# Mutating a minibinder against ATP synthase subunit epsilon

The target is the epsilon subunit of F0F1 ATP synthase from Caulobacteraceae: MRLLITTPGAIVADHADITAVRAEDETGEFGVLPHHADLVTALSVSVVGWRHQDGRQGYCAVRGGLLTVSDGCEVAVATREAILGDDLGRLETVVKGRLTSEAEEERQARARAEHLRVQAIRQMIGFLRPQASSGGRDRP

The starting design is a 66-residue minibinder: NNMSREELEEILKEFKKEAKELGVESFFVPLQKQIIEIFDEDPDEAEIFLRVLRIMLEKAREKKAQ

The predicted pose of the binder on its target:
């Protein structure tokens, strides 16, 4: 399974040996394993975690963004800011502090962008599931 | 930031051409308008959506090649 993490202007992480990804959206924490259904979702200010085939774990703090799953094996994260790290506790402190403060300031300053973002996500979900009812997703 | 409005419009023009070739233009046109409006307020957010659109178009191309 592949994991690609990008910010505007940069590729932050690109791994092809991933066996699991953990992430968080507005409904809570979720996992992605091989053969996962296609998905697009908006990420919280949170830590994305993953496991390599050899058992190593990686972590990346993200300031919102979008996560996609395609072909059951391609996970892509596009985020405003991504901070790689080996220490989950340190990244959670960064999430709780600076990243959350910055996200709140941006939300207050760009309320119209939030509405447009929700509309665009709805269209992307419709593209992945043209016959499905809106909002249906497989959540274990 | 790194991308101008003119660069955004060029990227979207190429995506529209690809979407037409892949038979998915009907989903792309509303997204194009929304992304331009997002860019005027938040260029970084618009780039996030462009990356997701590229992935969606690549997936559509792979399905057609089957």
């Amino acid at each position: 399974m592949r994991l690609l993490i990008t910010t505007p202007g940069a590729i932050v992480a690109d791994h092809a040996d991933i066996t699991a990804v953990r992430a968080e959206d507005e409904t809570g924490e979720f996992g992605v394993l091989p053969h996962h259904a296609d998905l697009v979702t908006a990420l919280s200010v949170s830590v994305v975690g993953w496991r390599h085939q050899d058992g190593r774990q990686g972590y990346c703090a993200v300031r919102g963004g979008l996560l996609t799953v395609s072909d059951g094996c391609e996970v892509a994260v596009a985020t405003r800011e991504a901070i790689l790290g080996d220490d989950l506790g340190r990244l959670e402190t960064v999430v709780k502090g600076r990243l959350t403060s910055e996200a709140e300031e941006e939300r207050q300053a760009r309320a119209r962008a939030e509405h447009l973002r929700v509309q665009a996500i709805r269209q992307m979900i419709g593209f992945l599931r043209p016959q499905a009812s809106s909002g249906g997703r497989d959540r274990p | 930031n790194n991308m101008s409005r003119e660069e955004l419009e060029e990227i979207l023009k190429e995506f529209k051409k690809e979407a037409k070739e892949l038979g998915v233009e009907s989903f792309f046109v509303p997204l194009q308008k929304q992304i331009i409006e997002i860019f005027d307020e938040d260029p970084d957010e618009a780039e996030i959506f462009l990356r997701v659109l590229r992935i969606m178009l690549e997936k559509a191309r792979e399905k057609k090649a089957q």

All structures and binding outcomes here are computed predictions, not measurements.

The binder meets the target with its second and third helices. Helix 2 lays Phe27, Leu31, Gln34 and Ile38 along a target helix, from Leu116 to Phe127. Helix 3 sets Ile48, Phe49 and Val52 against the target's strands around Leu66. The binder's Asp42 and Glu45 pair with target arginines, and its Lys59 with target aspartates.

Each step mutates the incumbent, the best design so far. Residues belong to the binder unless marked as the target's.

## Step 1: Leu31 to Met, Phe49 to Met, Glu62 to Arg

Predicted engagement of the target intensifies with the Met31/Met49/Arg62 variant. Met31 keeps leucine's contacts with target Ala120, Gln123 and Met124, while Met49 occupies the phenylalanine's site but loses target Ile121. Near the end of helix 3, Glu62 sits close to the like-charged target Asp71, which Arg62 just grazes. Removing that repulsion may help, though the methionines could contribute too. All three mutations carry forward.

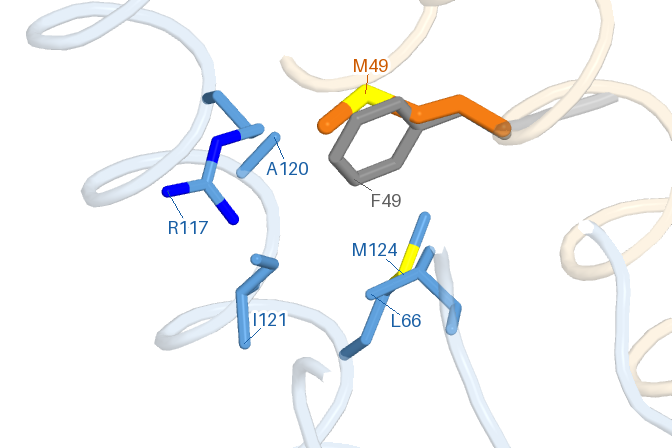
Phe49 to Met, with the old side chain gray, the new one orange, and target Leu66, Arg117, Ala120, Ile121 and Met124 blue. The close-ups each come from a single predicted structure, whose polar contacts are dashed; the description keeps to bonds found in a majority of the models.

## Step 2: Ile38 to Met, Ile48 to Leu, Arg62 to Tyr

If we introduce these mutations, we see much looser predicted binding. The variant has no reliable placement, so its contacts are unknown. In the incumbent, which stays, Ile38 rests on target Leu116, Ile48 on the target's strands, and Arg62 near target Asp71. Leucine branches differently from isoleucine and may fit those strands poorly.

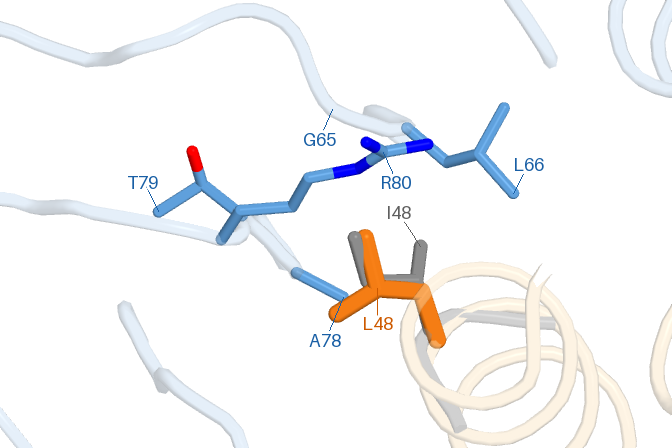
Ile48 to Leu, with target Leu66, Ala78, Thr79 and Arg80.

## Step 3: Phe28 to Asp, Asp42 to Glu, Met49 to Trp

Relative to the incumbent, this trio makes the predicted interaction far weaker, and it is dropped. No dependable complex emerges. Phe28 has no steady target contact to lose, but Asp42, in the loop between the helices, pairs with target Arg80. A longer acid could misalign that pair, or tryptophan could crowd Met49's site between target Leu66 and Ala120.

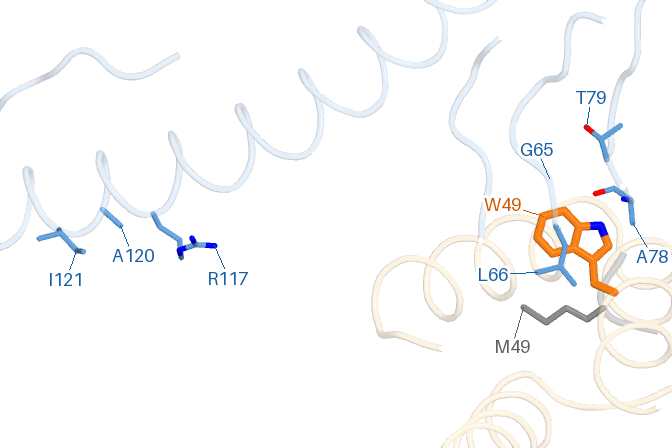
Met49 to Trp, with target Leu66, Arg117, Ala120 and Ile121.

## Step 4: Met31 to Ser, Ile38 to Met, Lys59 to Arg

The Ser31/Met38/Arg59 variant behaves as a severely compromised binder in the prediction, and is discarded. Its position is uncertain. Arginine preserves the charge that Lys59 offers target Asp38 and Asp71, so a likelier cost is serine, too small to cover Met31's patch on the target helix. Met38 may share the blame.

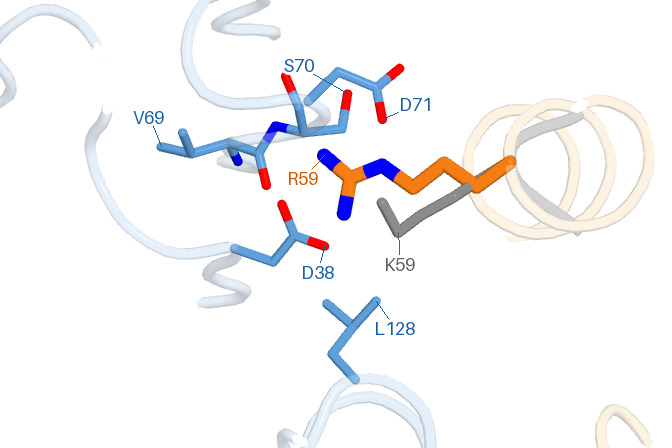
Lys59 to Arg, overlaid on the incumbent's pose, with target Asp38, Asp71 and Leu128.

## Step 5: Glu37 to Tyr, Ile38 to Met

When these helix 2 mutations are modeled, the complex is destabilized, so the incumbent stands. Tyr37 gives up Glu37's salt bridge to target Arg112 and only brushes target Leu116. Met38 keeps its contact with target Leu116 and adds target Arg117. The lost charge pair may outweigh that extra packing.

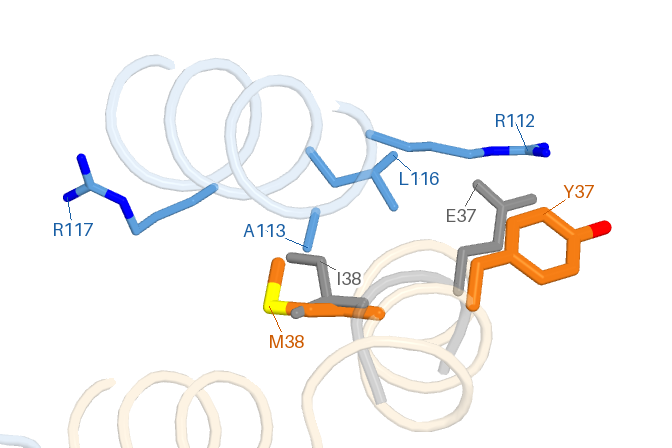
Glu37 to Tyr and Ile38 to Met, with target Arg112, Leu116 and Arg117.

## Step 6: Phe28 to Val, Glu45 to Asp, Lys59 to Arg

Predicted engagement persists about unchanged with the Val28/Asp45/Arg59 variant. Position 28 still makes no lasting contact. The shorter acid at 45 switches its salt bridge from target Arg80 to Arg117, and Arg59 keeps the bridge to target Asp38 but loses target Asp71. Preserving both charges may explain the tolerance. The incumbent is retained.

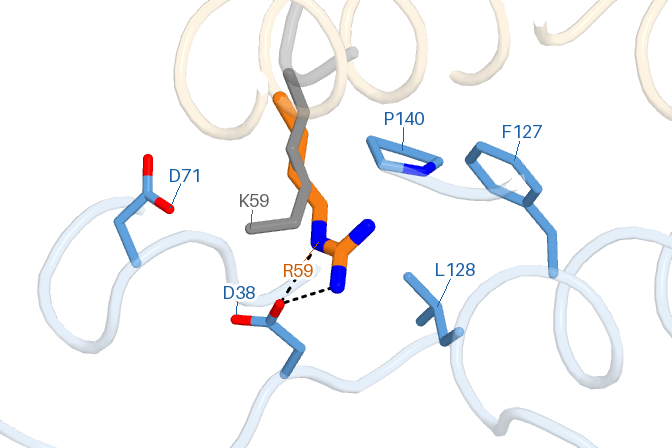
Lys59 to Arg, with target Asp38, Asp71 and Leu128.

## Step 7: Glu41 to Thr, Ile55 to Ala, Lys59 to Thr

If we make these substitutions, modeled binding becomes far looser, and none is kept. The variant cannot be placed with confidence. In the incumbent, Glu41 hydrogen-bonds to the backbone of target Ala113, Ile55 skims the strands, and Lys59 reaches target Asp38 and Asp71. Shorter side chains may loosen both ends of the interface at once.

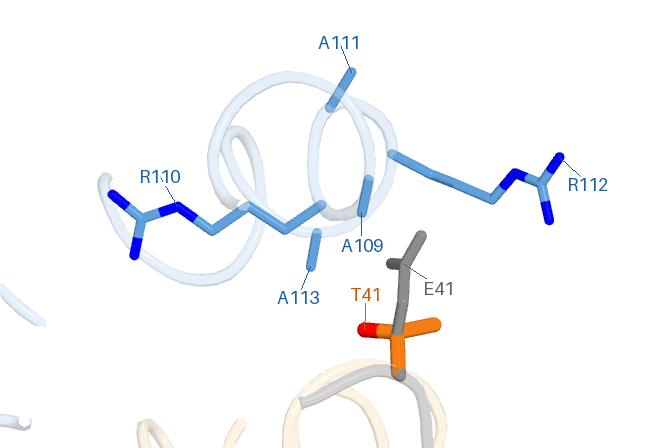
Glu41 to Thr, with target Arg110, Arg112 and Ala113.

## Step 8: Phe27 to Thr, Met31 to Arg

Compared with the incumbent, Thr27 and Arg31 make the computed interaction much weaker, and both are rejected. Their contacts are unresolved. Phe27 and Met31, a turn apart on helix 2, cover the target helix from Ala120 to Phe127. Removing a ring and adding a charge probably suits this largely nonpolar surface badly.

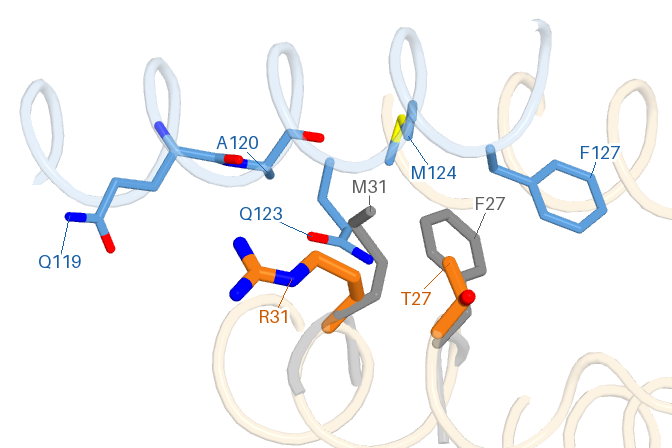
Phe27 to Thr and Met31 to Arg, with target Ala120, Gln123, Met124 and Phe127.

## Step 9: Phe27 to Trp, Gln34 to Met, Asp42 to Phe

The Trp27/Met34/Phe42 variant is predicted to be a much poorer binder, and is set aside. It finds no convincing placement. Phenylalanine cannot replace Asp42's salt bridge to target Arg80, which is one plausible cause. The other mutations could disturb the packing of Phe27 on target Phe127 or Gln34 on target Ala120.

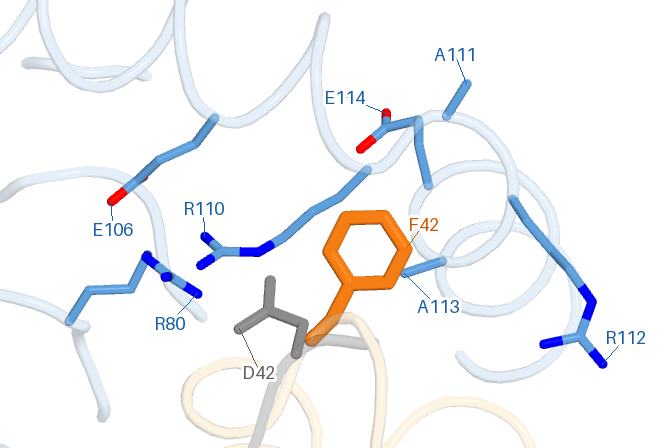
Asp42 to Phe, overlaid on the incumbent's pose, with target Arg80 and Arg110.

## Step 10: Val24 to Ile, Asp42 to Asn

When Ile24 and Asn42 are modeled, the complex is greatly destabilized, with no trustworthy arrangement. Both changes look mild. Isoleucine adds one carbon where Val24 meets target Phe127, and asparagine keeps aspartate's shape without its charge. This suggests that the charge facing target Arg80 matters, although crowding at 24 remains possible. The incumbent stays.

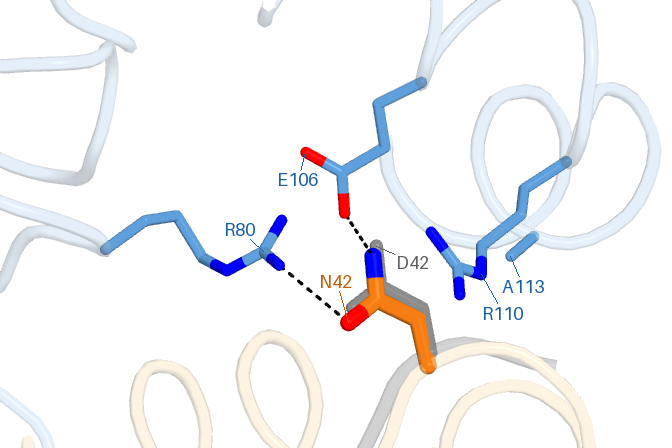
Asp42 to Asn, with target Arg80, Arg110 and Ala113.

## Step 11: Glu45 to Leu, Arg51 to His

Predicted engagement wanes sharply with the Leu45/His51 variant, which is dropped. Only the old helix 3 contacts are reliable: Glu45 pairs with target Arg80, while Arg51 lies on target Thr6 and hydrogen-bonds to the backbone of target Thr7. Leucine cannot form the salt bridge, and histidine may be too short for the hydrogen bond.

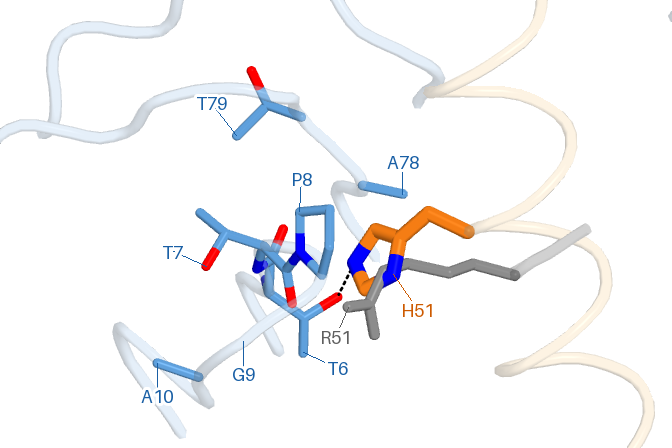
Arg51 to His, with target Thr6, Thr7 and Ala78.

## Step 12: Phe27 to His, Asp44 to Leu, Glu45 to Arg

If we introduce His27, Leu44 and Arg45, we can expect far looser binding, so the incumbent remains. No clear binding mode appears. Reversing Glu45's charge beside target Arg80 and Arg117 probably turns attraction into repulsion. Phe27's contact with target Phe127 and Asp44's with target Pro8 may also suffer.

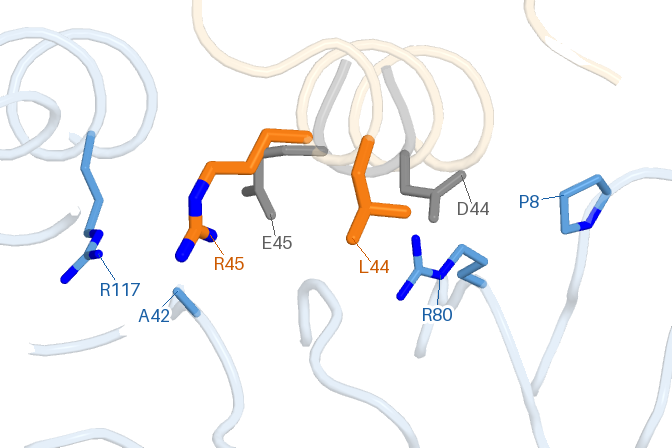
Asp44 to Leu and Glu45 to Arg, with target Pro8, Arg80 and Arg117.

## Step 13: Glu37 to Arg, Asp42 to Val

Relative to the incumbent, Arg37 and Val42 make the predicted interaction far weaker, leaving its geometry uncertain. Glu37 and Asp42 form salt bridges with target Arg112 and Arg80, respectively. Reversing one charge and erasing the other likely spoils the match to this basic patch. Neither mutation is kept.

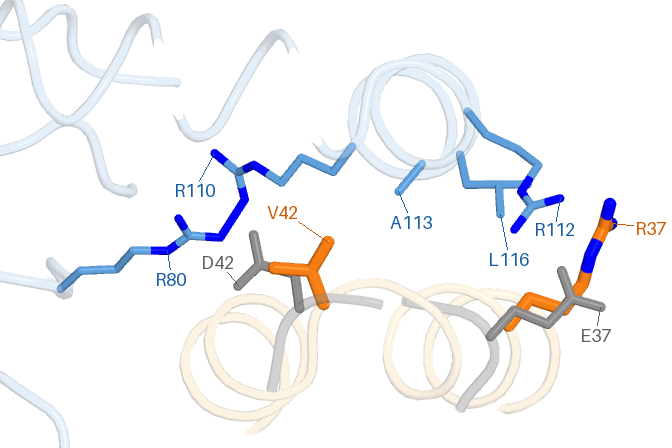
Glu37 to Arg and Asp42 to Val, with target Arg80, Arg110 and Arg112.

## Step 14: Gln34 to Leu, Ile38 to Leu, Glu47 to Gln

The Leu34/Leu38/Gln47 variant behaves as a greatly improved binder in the prediction. Leu34 keeps target Ala120 and adds target Gln119, Leu38 keeps target Leu116 and adds target Ala113, and Gln47 rests on target Pro8 as the glutamate does.

Leucine favors helices, and a snugger nonpolar seam along helix 2 could explain the gain, though no mutation is tested alone. The improvement comes despite Glu41 and Arg51 losing hydrogen bonds to the backbone of target Ala113 and Thr7. This variant becomes the incumbent.

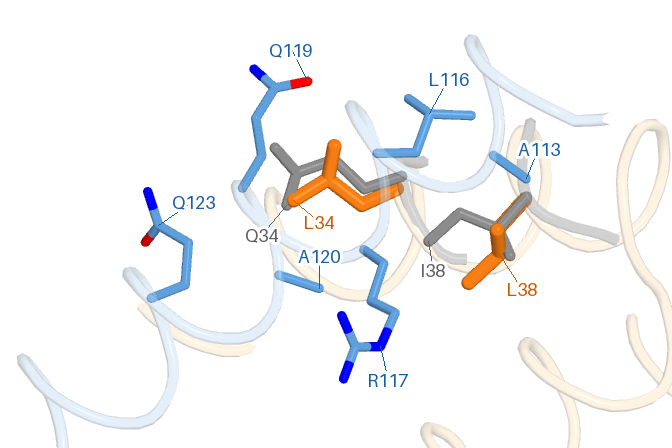
Gln34 to Leu and Ile38 to Leu, with target Ala113, Leu116, Gln119 and Ala120.

## Step 15: Glu45 to Leu, Ile55 to Ala

When Leu45 and Ala55 are modeled, the complex is heavily destabilized, and both are discarded. The variant has no credible placement. In the incumbent, Glu45 bridges target Arg80 and Arg117, whereas Ile55 only grazes target Thr68, Ser70 and Ala76. Losing the acid is the readier explanation, but each mutation has also appeared in an earlier large loss.

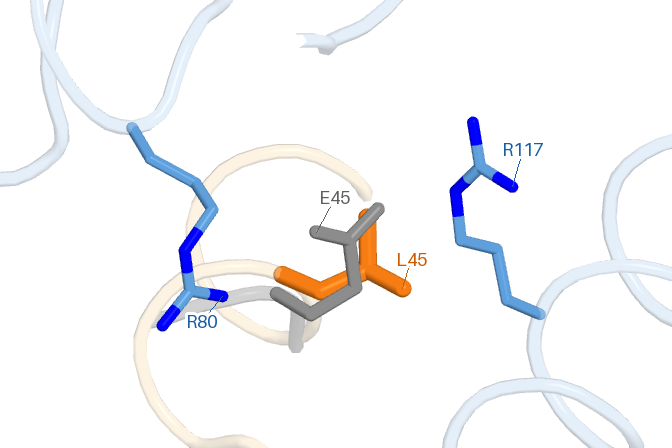
Glu45 to Leu, overlaid on the incumbent's pose, with target Arg80 and Arg117.

## Step 16: Phe27 to Lys, Arg62 to Glu

Computed engagement wanes with the Lys27/Glu62 variant, so the incumbent holds. Lys27 still touches target Phe127 but loses the ring's contacts with target Gln123 and Met124. Glu62 replaces Arg62's salt bridges to target Asp71 and Glu74 with a like charge near that aspartate. Both thinner packing and repulsion plausibly contribute.

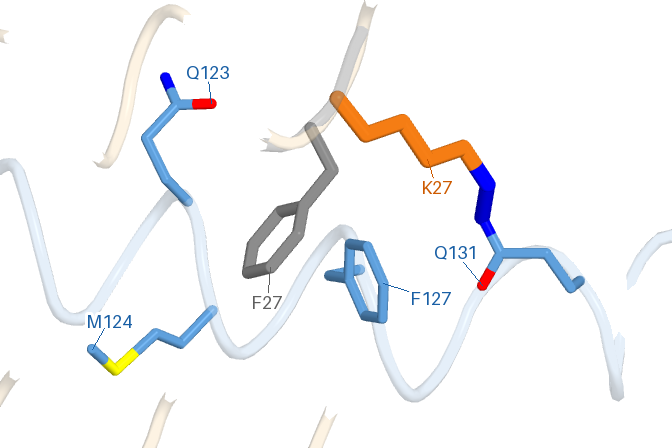
Phe27 to Lys, with target Gln123, Met124 and Phe127.

## Step 17: Val52 to Gly, Lys59 to Arg

If we introduce Gly52 and Arg59, we see much tighter predicted binding, and both carry forward. Val52 sits against target Leu66, Thr68 and Met124, whereas glycine hardly reaches that surface. Arg59 repeats lysine's contacts with target Asp38 and Leu128. Nearby, Ile48 loses target Leu66 and Met49 loses target Met124.

These contacts do not explain the gain, and glycine usually destabilizes a helix. Removing the valine might let helix 3 settle differently, but its effect cannot be separated from the arginine's.

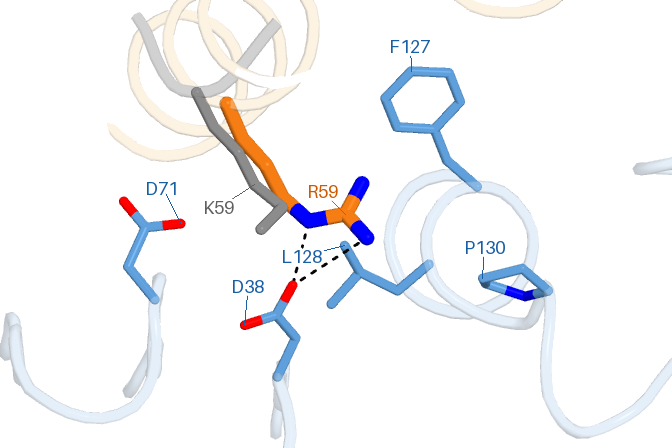
Lys59 to Arg, with target Asp38, Asp71, Phe127 and Leu128.

## Step 18: Glu37 to Gln, Glu41 to Arg

Against the incumbent, Gln37 and Arg41 make the predicted interaction weaker, and neither is adopted. Both glutamates form salt bridges with target Arg112. Gln37 retains only its packing against target Leu116, while Arg41 puts a positive charge beside target Arg112. Trading attraction for repulsion probably accounts for the decline.

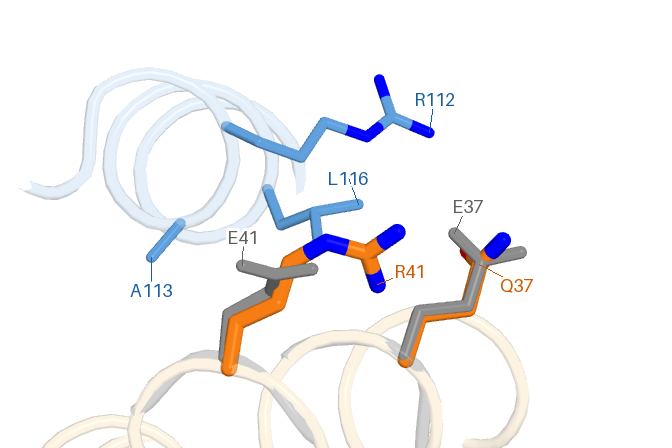
Glu37 to Gln and Glu41 to Arg, with target Arg112, Ala113 and Leu116.

## The resulting design and what the target wants

The best design overall comes from step 17: NNMSREELEEILKEFKKEAKELGVESFFVPMQKLIIELFDEDPDEAQIMLRGLRIMLERARRKKAQ

It carries Leu31 to Met, Gln34 to Leu, Ile38 to Leu, Glu47 to Gln, Phe49 to Met, Val52 to Gly, Lys59 to Arg and Glu62 to Arg. Its predicted binding is far better than the starting design's, and its interface is modeled with confidence.

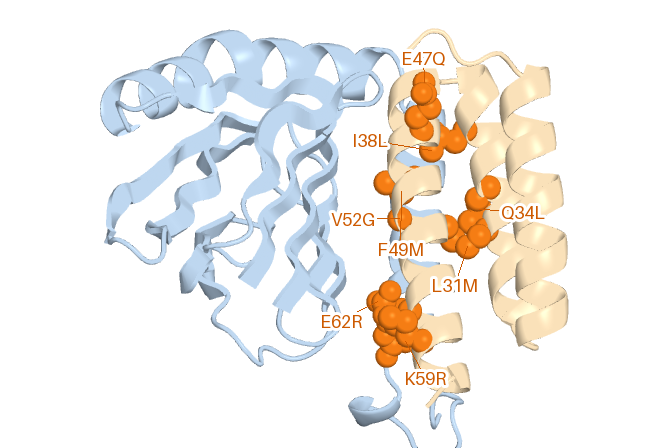
The final complex, with the target pale blue, the binder pale orange, and side chains that differ from the start as orange spheres.

Because the mutations come in groups, preferences at single positions are inferences. Along the target helix from Ala113 to Phe127, the predictions favor a nonpolar stripe: phenylalanine at 27, methionine at 31, and leucines at 34 and 38. On helix 3, Met49 and Met56 add to that packing and Ile48 covers the target's strands, while position 52 needs no side chain in this setting.

Around this core, the predictions favor complementary charges. Acids at 37, 41, 42 and 45 face target Arg80, Arg110, Arg112 and Arg117. Position 45 appears to accept either acid, whereas every variant that replaces Asp42 fares far worse. Toward the end of helix 3, positive side chains at 59 and 62 suit target Asp38 and Asp71.

The predictions disfavor variants that neutralize or reverse these charges, replace Phe27, put a small polar or charged residue at 31, or bring in methionine at 38 or tryptophan at 49.